The starting design is an antibody Fv modelled against small ribosomal subunit protein uS17 from the Patescibacteria group.

Target sequence: MKQVTPQTPAAKPPHRRFSGEVVSVSGQKTVRVKVETIKMHPKYRKQYTTRKHFAVHDEKNAAQVGNVILFEECRPLSKTKRWRLIAVVK

Starting design: VH: QVQLVESGPEMRKPGESLKISCKTSGYRFTAFWIAWVRQLPGKGLQWMGIIYPGDSDTRYHPSVQGHVTMSTDSSLTTAYLQWSSLKASDTGIYYCARNLGPSDYILGLGSWGQGTLVTVSS VL: DIQLTQSPDSLAVSLGERATINCKSSQSLFSPRLGENRLAWYQHKSGQPPKLLFFWASFRASGVSDRFSGSGSGTDFTLTIDNLQAEDVALYYCQHTGRDSSNFGQGTKLEIK

In silico complex, binder last:
Amino acid sequence: MKQVTPQTPAAKPPHRRFSGEVVSVSGQKTVRVKVETIKMHPKYRKQYTTRKHFAVHDEKNAAQVGNVILFEECRPLSKTKRWRLIAVVK
Amino acid sequence: QVQLVESGPEMRKPGESLKISCKTSGYRFTAFWIAWVRQLPGKGLQWMGIIYPGDSDTRYHPSVQGHVTMSTDSSLTTAYLQWSSLKASDTGIYYCARNLGPSDYILGLGSWGQGTLVTVSS
Amino acid sequence: DIQLTQSPDSLAVSLGERATINCKSSQSLFSPRLGENRLAWYQHKSGQPPKLLFFWASFRASGVSDRFSGSGSGTDFTLTIDNLQAEDVALYYCQHTGRDSSNFGQGTKLEIK
Repeated sequence: MKQVTPQTPAAKPPHRRFSGEVVSVSGQKTVRVKVETIKMHPKYRKQYTTRKHFAVHDEKNAAQVGNVILFEECRPLSKTKRWRLIAVVK
Repeated sequence: QVQLVESGPEMRKPGESLKISCKTSGYRFTAFWIAWVRQLPGKGLQWMGIIYPGDSDTRYHPSVQGHVTMSTDSSLTTAYLQWSSLKASDTGIYYCARNLGPSDYILGLGSWGQGTLVTVSS
Repeated sequence: DIQLTQSPDSLAVSLGERATINCKSSQSLFSPRLGENRLAWYQHKSGQPPKLLFFWASFRASGVSDRFSGSGSGTDFTLTIDNLQAEDVALYYCQHTGRDSSNFGQGTKLEIK
């Protein structure tokens, strides 16, 4: 039986990043962000929009409603917050 | 809309004091670092340092350490750059700029003032 | 202390052609914590403040044409301008982005041939 060497160290979790518009500032250090994606319906060949909402941690209360922010996936900060603000781009 | 509006052009003689300002609006002033960047005659852009208005944490480039002072007034959402004793070699254009991300993310300078021309000559 | 050296110091490129500007740092700009390179690019046109083009080497800033691209990692970085337009005449700077020091490269002057 050949000895199995240890696998290489586990890869880091992917840093998923999105841009979206802040639609509300709810509670201190949390913003609700809307991300819209335009998709093409494969059968009807028409565009349609999907929306997702994210609870994003904003440690410095940097964002305001209407801002466009860049945010990334992070270790959970609470039950519902696993995203953190990186930049206010608009 | 994020705006940084700098004070107007200044003319001084060597040895005089000067304080120029950078009035900000359209964002939470205390959440972002403000940088000062200058361009001396015939030179490129030079990073002078940054200040975090949230706690006044200030970092100077060694070439200007001890020569200039950066400060802020949060009630006026304004950053300041000042000299107690100007030199002729301080002649140039001085920009204030806001970092793109909040304090933990030094990404780049996304919003800029229009620049303040400072002329120092005898 | 991190120093940035751009090349060339100046270049002239015909309208519609590609301009390539290189930036080399004295130390790696890669941040394991961020998973990104701490490098920004700026355009500085006469009579205007500098304009951010890219952060983290390749992340496009708001309002920047898709004719521009940023690439590279570690110590070697490239700004590319495709389909050069007259409005692209400017000085271009790279900058390493750090809290204690955020030095600019010496700049590259881009002109129309």

Numbering is sequential along each chain. Binder residues are marked HC (heavy chain) or LC (light chain), and unmarked residues are the target's. All structures and binding outcomes here are computed, not measured.

CDR-H3 lies along a target strand, where HC Leu100 pairs its backbone with Val88 and HC Tyr105 hydrogen-bonds to Arg84. CDR-H1 covers the loop at Asn61 and Ala62. LC Glu36 forms a salt bridge with Arg17, while LC Phe55 and LC Trp56 rest on Leu70 and Ile86, respectively. Each variant is built on, and compared with, the best design so far, called the reference.

## HC R28E/G101V/L107W

HC Arg28 packs against Asn61, while HC Gly101 and HC Leu107 graze Ile86 and Ala87. The predicted outcome of these mutations is a large loss. No reliable pose emerges. Added bulk may crowd CDR-H3 off the strand, although the charge reversal could also contribute.

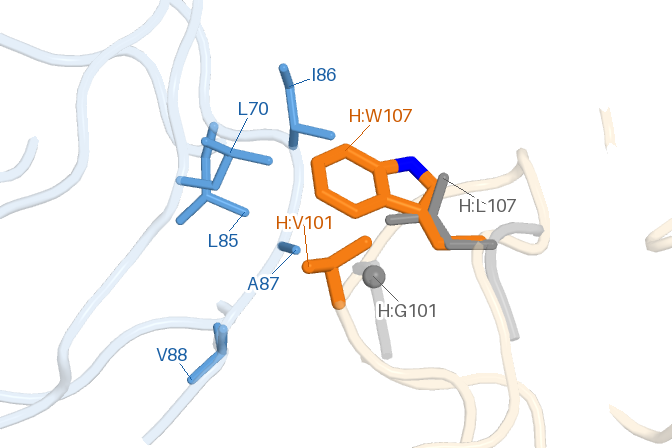
HC L107W and G101V, overlaid on the reference pose near Ile86 and Ala87, with old side chains gray, new ones orange and target residues blue. These views use one predicted model apiece and draw its polar contacts as dashes; the discussion ignores those that don't recur across predictions.

## HC R28S/A31S

In CDR-H1, HC Arg28 rests on Asn61 and HC Ala31 on Ala62. With both serines included, the binder is expected to fall far below the reference. Its placement becomes uncertain, perhaps because small polar side chains pack poorly against this loop.

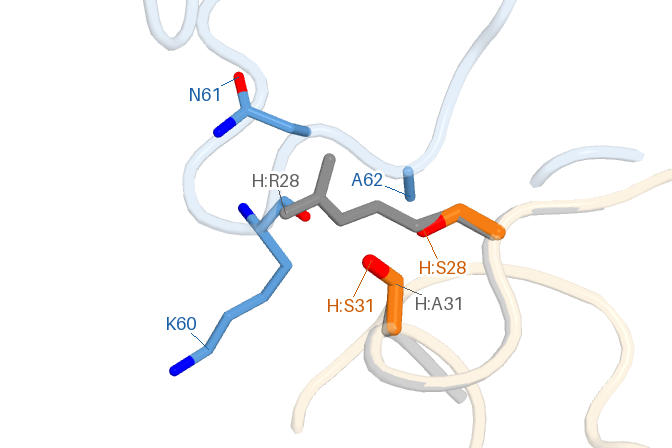
HC R28S/A31S, overlaid on the reference pose beside Lys60, Asn61 and Ala62.

## LC F55I

LC Phe55, a framework residue, packs against Leu70. The isoleucine variant is predicted to bind more strongly and becomes the reference. Isoleucine only brushes Leu70, and the binder shifts. HC Val2 reaches Lys90, and the HC Gly26 backbone and HC Arg28 hydrogen-bond to Asn67 and the Asn61 backbone, respectively, while some light-chain contacts with Arg17 and Lys90 lapse. The gain probably comes from this repositioning.

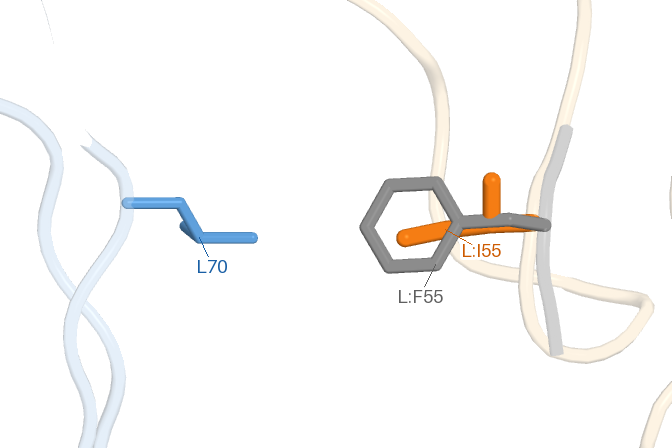
LC F55I beside Leu70, with the old binder overlaid on the new pose.

## HC P102T/S103E, LC G98S

HC Pro102 lies against Leu85, HC Ser103 grazes Lys60, and LC Gly98 has no stable contact. The computed outcome is an improvement, and all three mutations are carried forward.

HC Thr102 retains Leu85 and pairs its backbone with Ile86, plausibly because threonine has the amide hydrogen that proline lacks. HC Glu103 packs against Glu59 and Lys60, whose positive charge may suit it. LC Ser98 stays off the target. The pose shifts again, exchanging the HC Val2 and HC Gly26 contacts for hydrogen bonds from HC Tyr105 to Glu72 and from the LC Leu34 backbone to Arg17. No mutation can be credited alone.

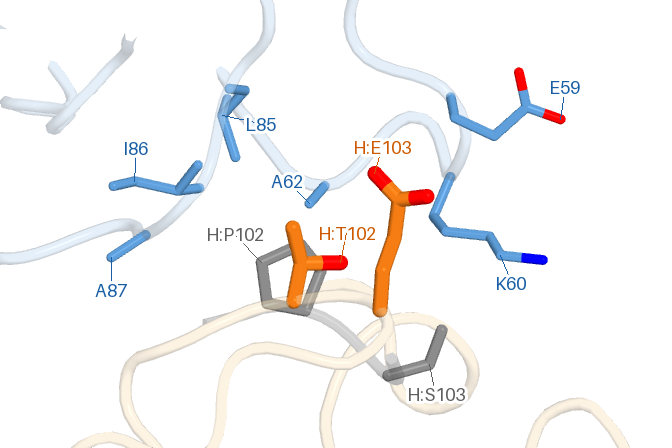
HC P102T/S103E with Glu59, Lys60, Leu85 and Ile86.

## LC F30H/S62K

LC Phe30 packs against Thr8 and Pro9, and LC Ser62 lightly touches Val89 and Lys90. With these mutations, the binder is predicted to underperform the reference. The histidine makes no lasting contact, and the new lysine lies against Lys90. Lost packing or neighbouring like charges could be responsible.

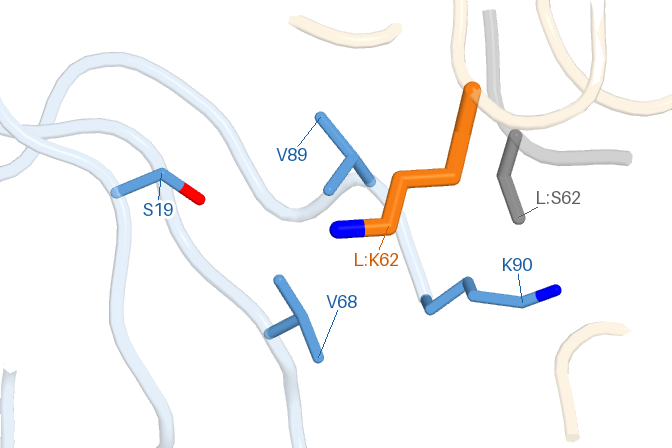
LC S62K near Val89 and Lys90.

## HC L107F, LC F59L

HC Leu107 grazes Ile86 and Ala87, while LC Phe59 covers Val4 and Leu70. This variant binds more weakly in the model. HC Phe107 packs more fully on the strand, but LC Leu59 leaves Val4 and scarcely reaches Leu70. The lost aromatic surface may outweigh the added one.

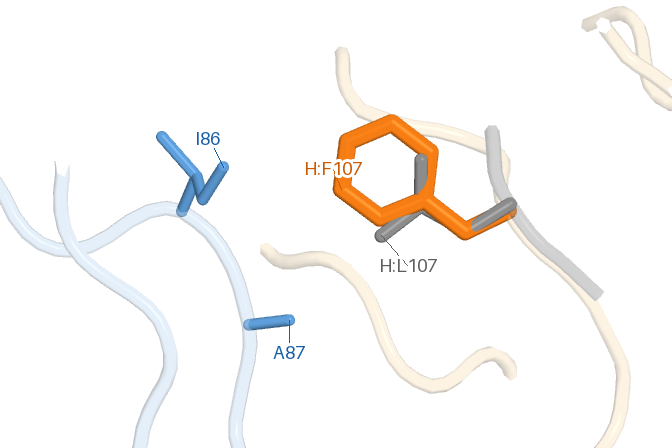
HC L107F against Ile86 and Ala87.

## HC F32H/G101L, LC W56Q

HC Phe32 packs against Ala62 and Val88, HC Gly101 skims Ile86 and Ala87, and LC Trp56 spans Arg17, Leu70 and Ile86. The predicted result is a large loss, with no dependable pose. Polar replacements probably cover these largely hydrophobic patches poorly, and leucine may not fit where glycine did.

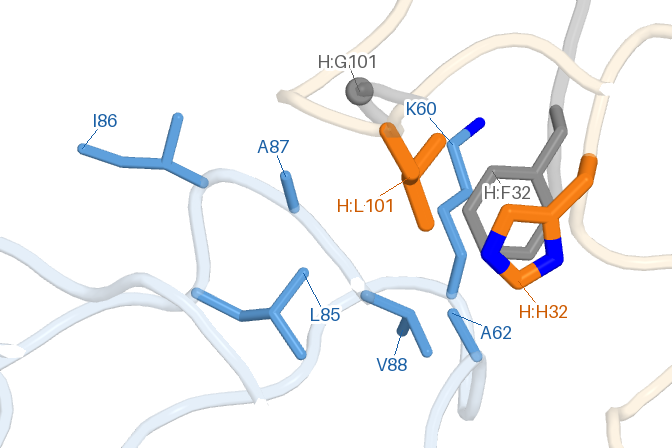
HC G101L and F32H near Ala62, Ile86, Ala87 and Val88.

## HC Y105L, LC P32G/F59P

HC Tyr105 hydrogen-bonds to Glu72 and Arg84 and packs against Ile86. LC Phe59 covers Val4 and Leu70, while LC Pro32 has no stable contact. With these mutations, the binder is expected to trail the reference. HC Leu105 keeps only Ile86, and neither new LC residue engages the target. The pose shifts, gaining contacts at Lys90, Asn67 and Ala62 but losing others at Val89, Glu59 and Arg17. The missing hydroxyl and aromatic rings are plausible causes.

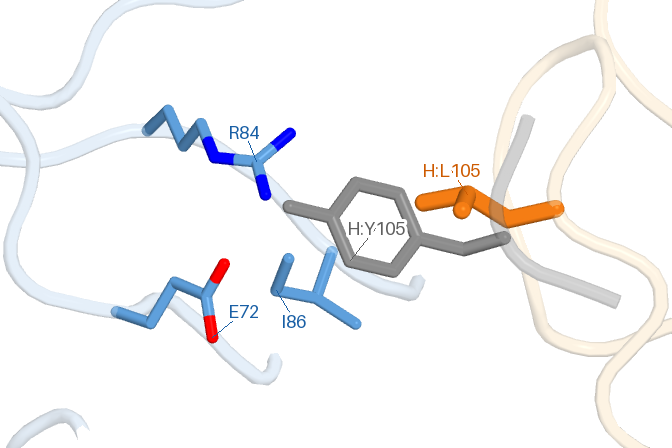
HC Y105L with Glu72, Arg84 and Ile86.

## HC N99D, LC I55F

Neither HC Asn99 nor LC Ile55 now contacts the target consistently. This variant is predicted to bind more strongly and becomes the reference. The restored LC Phe55 packs against Val89, where originally it met Leu70, and HC Leu107 settles onto Ala87. The ring's value may therefore depend on the pose. HC Asp99 makes no steady contact, but an indirect contribution cannot be excluded.

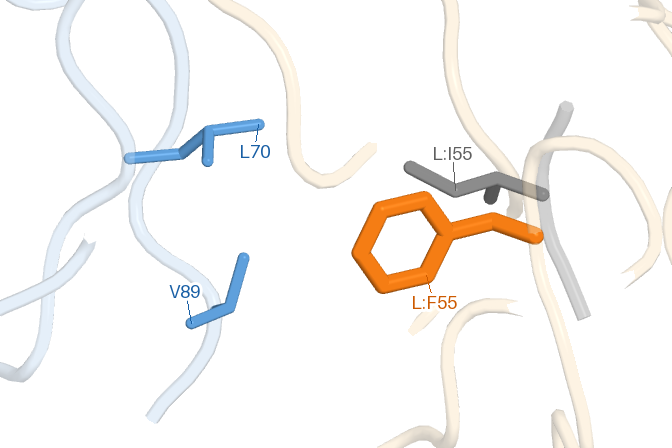
LC I55F beside Leu70 and Val89.

## HC Y105Q, LC F55W

HC Tyr105 bonds to Glu72 and Arg84 and rests on Ile86, while LC Phe55 meets Val89. The modelled outcome is a loss. LC Trp55 reaches both Leu70 and Val89, but HC Gln105 retains only Ile86, and HC Leu107 loses its packing on Ala87. Glutamine, though polar, apparently cannot reproduce what the tyrosine does here.

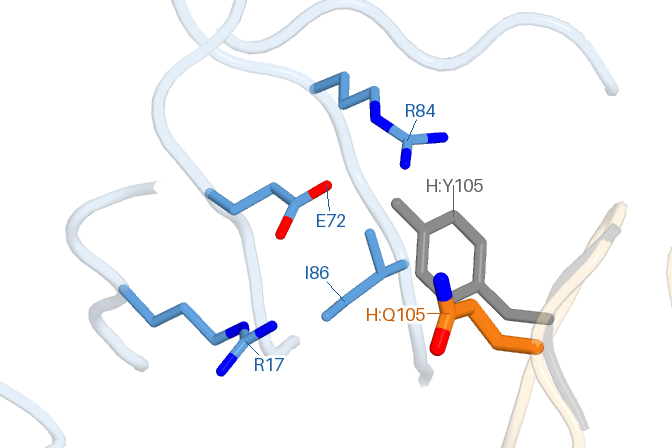
HC Y105Q with Arg17, Glu72, Arg84 and Ile86.

## LC R33K/G35S

LC Arg33 brushes Pro14, and LC Gly35 skims Lys12 through Pro14. With these mutations, the binder is expected to track the reference closely and is not adopted. Only a faint contact between the serine and Pro14 remains, suggesting that these light touches contribute little.

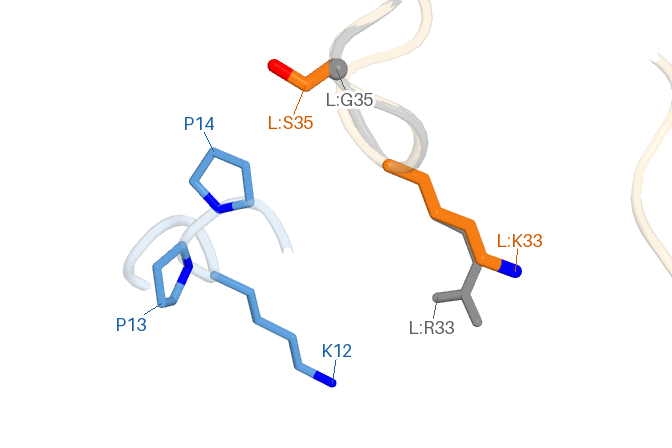
LC G35S and R33K beside Lys12, Pro13 and Pro14.

## HC Y52D, LC S62D

HC Tyr52 grazes Lys60, and LC Ser62 packs against Lys90. This variant is predicted to bind about as strongly as the reference, which stays. HC Asp52 forms a salt bridge with Lys60, and LC Asp62 still meets Lys90. Exposed charge pairs may barely repay the cost of displacing water.

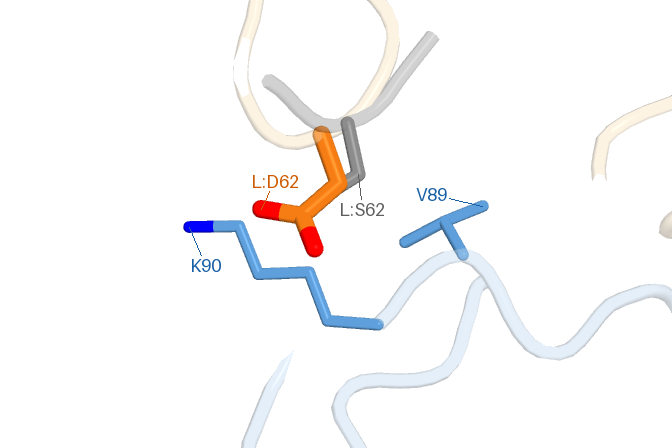
LC S62D near Val89 and Lys90.

## LC L34I

LC Leu34 hydrogen-bonds to Arg17 through its backbone. The computed outcome is essentially no change, and leucine stays. Isoleucine preserves the bond, which needs no particular side chain. HC Tyr105 trades Arg84 for Arg17, and LC Glu36 loses its salt bridge, changes that seem to balance.

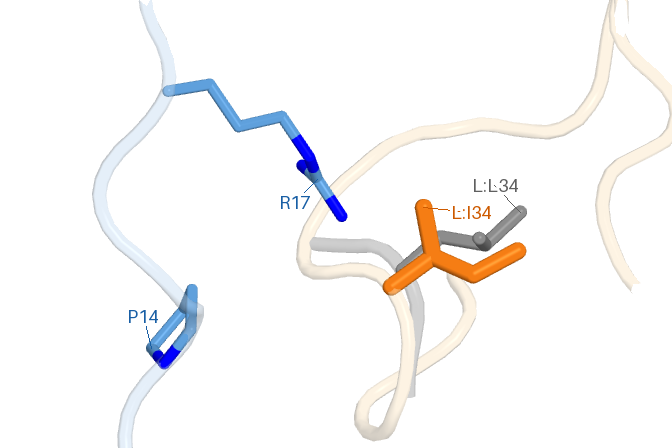
LC L34I beside Pro14 and Arg17.

## HC Y27S

HC Tyr27 makes only glancing contact with Gln64. With serine instead, the binder is expected to match the reference, which is retained. The faint contact persists, so the ring probably adds little to the interface.

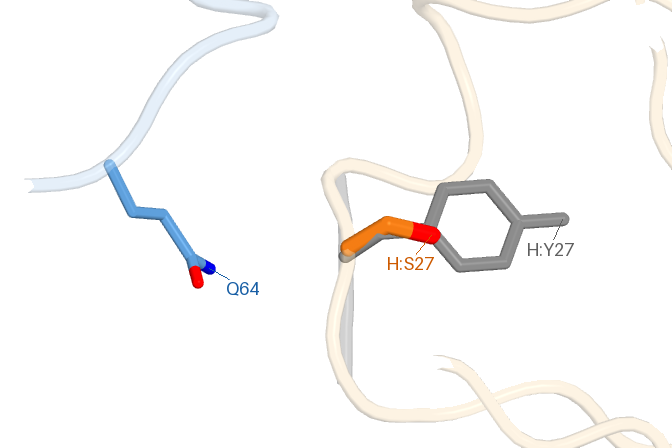
HC Y27S near Gln64.

## HC L107R, LC G35A

HC Leu107 packs against Ala87, and LC Gly35 skims Lys12 through Pro14. This variant is predicted to bind far more weakly, and no credible pose is found. Because serine was tolerated at LC 35, suspicion falls on the arginine, whose charge would face a nonpolar stretch of strand.

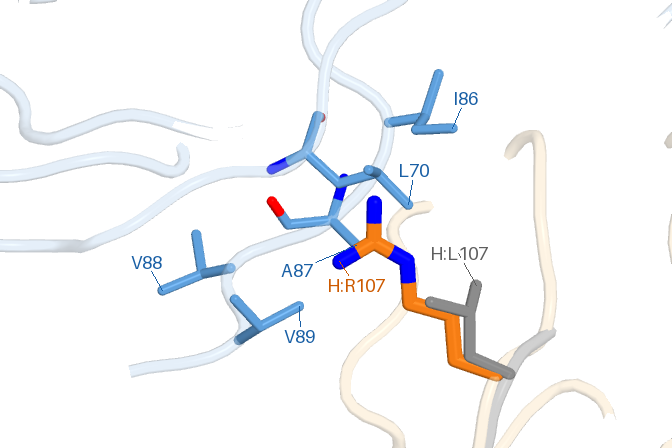
HC L107R, overlaid on the reference pose near Ile86, Ala87 and Val89.

## HC R28H

HC Arg28 packs against Asn61 and hydrogen-bonds to its backbone. The predicted outcome is little change, so arginine stays. Histidine keeps both interactions, and HC Ala31 gains contact with Lys60. Packing and hydrogen-bond donation may matter more here than positive charge.

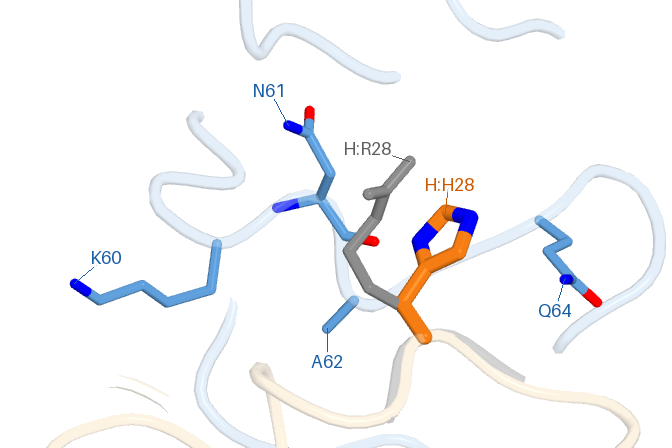
HC R28H with Lys60, Asn61 and Ala62.

## HC Y105W, LC F30D

HC Tyr105 bonds to Glu72 and Arg84 and rests on Ile86, while LC Phe30 now touches Ala11. With these mutations, the binder is expected to stay level with the reference and is not adopted. HC Trp105 loses the hydrogen bonds but packs against Glu72 and Ile86, and HC Leu107 gains Ile86. LC Asp30 leaves the target. Aromatic packing may compensate for the lost bonds.

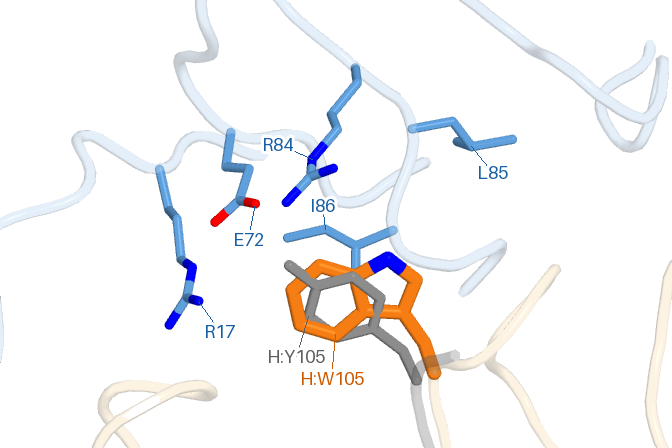
HC Y105W with Glu72, Arg84 and Ile86.

## The final design and the target's preferences

The best design overall carries HC N99D/P102T/S103E and LC G98S, with LC Phe55 restored. It is predicted to bind far better than the starting design, through a confidently modelled interface.

Final design: VH: QVQLVESGPEMRKPGESLKISCKTSGYRFTAFWIAWVRQLPGKGLQWMGIIYPGDSDTRYHPSVQGHVTMSTDSSLTTAYLQWSSLKASDTGIYYCARDLGTEDYILGLGSWGQGTLVTVSS VL: DIQLTQSPDSLAVSLGERATINCKSSQSLFSPRLGENRLAWYQHKSGQPPKLLFFWASFRASGVSDRFSGSGSGTDFTLTIDNLQAEDVALYYCQHTSRDSSNFGQGTKLEIK

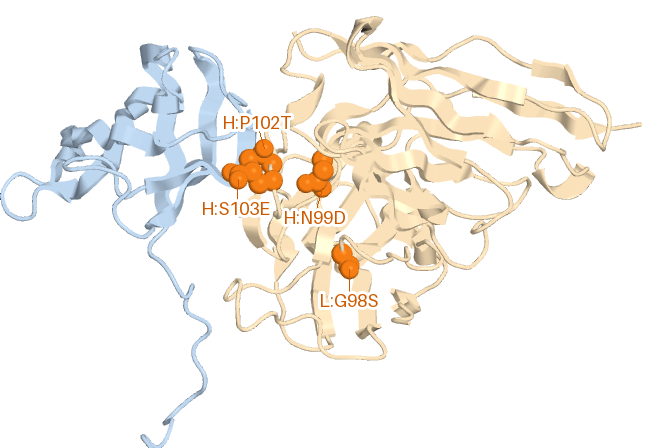
The final complex, with the target pale blue, the binder pale orange and side chains that differ from the start as orange spheres.

The predictions favor a CDR-H3 that pairs with the target strand, through the backbones of HC Leu100 at Val88 and HC Thr102 at Ile86. Around this core they favor glycine at HC 101, glutamate at HC 103 beside Lys60, an aromatic residue at HC 105 and leucine at HC 107. HC Phe32, LC Trp56 and, in the final pose, LC Phe55 supply hydrophobic cover. Arginine or histidine suits HC 28 at Asn61, and CDR-L1 holds Arg17.

The predictions disfavor bulk at HC 101, tryptophan or arginine at HC 107, glutamate or serine at HC 28, and lysine facing Lys90. They also argue against removing the rings at HC 105, LC 56 and LC 59, or making HC 32 polar. These cautions all rest on combined mutations, so individual effects remain inferred. Changes at the rim, even one adding a salt bridge, bring no predicted gain.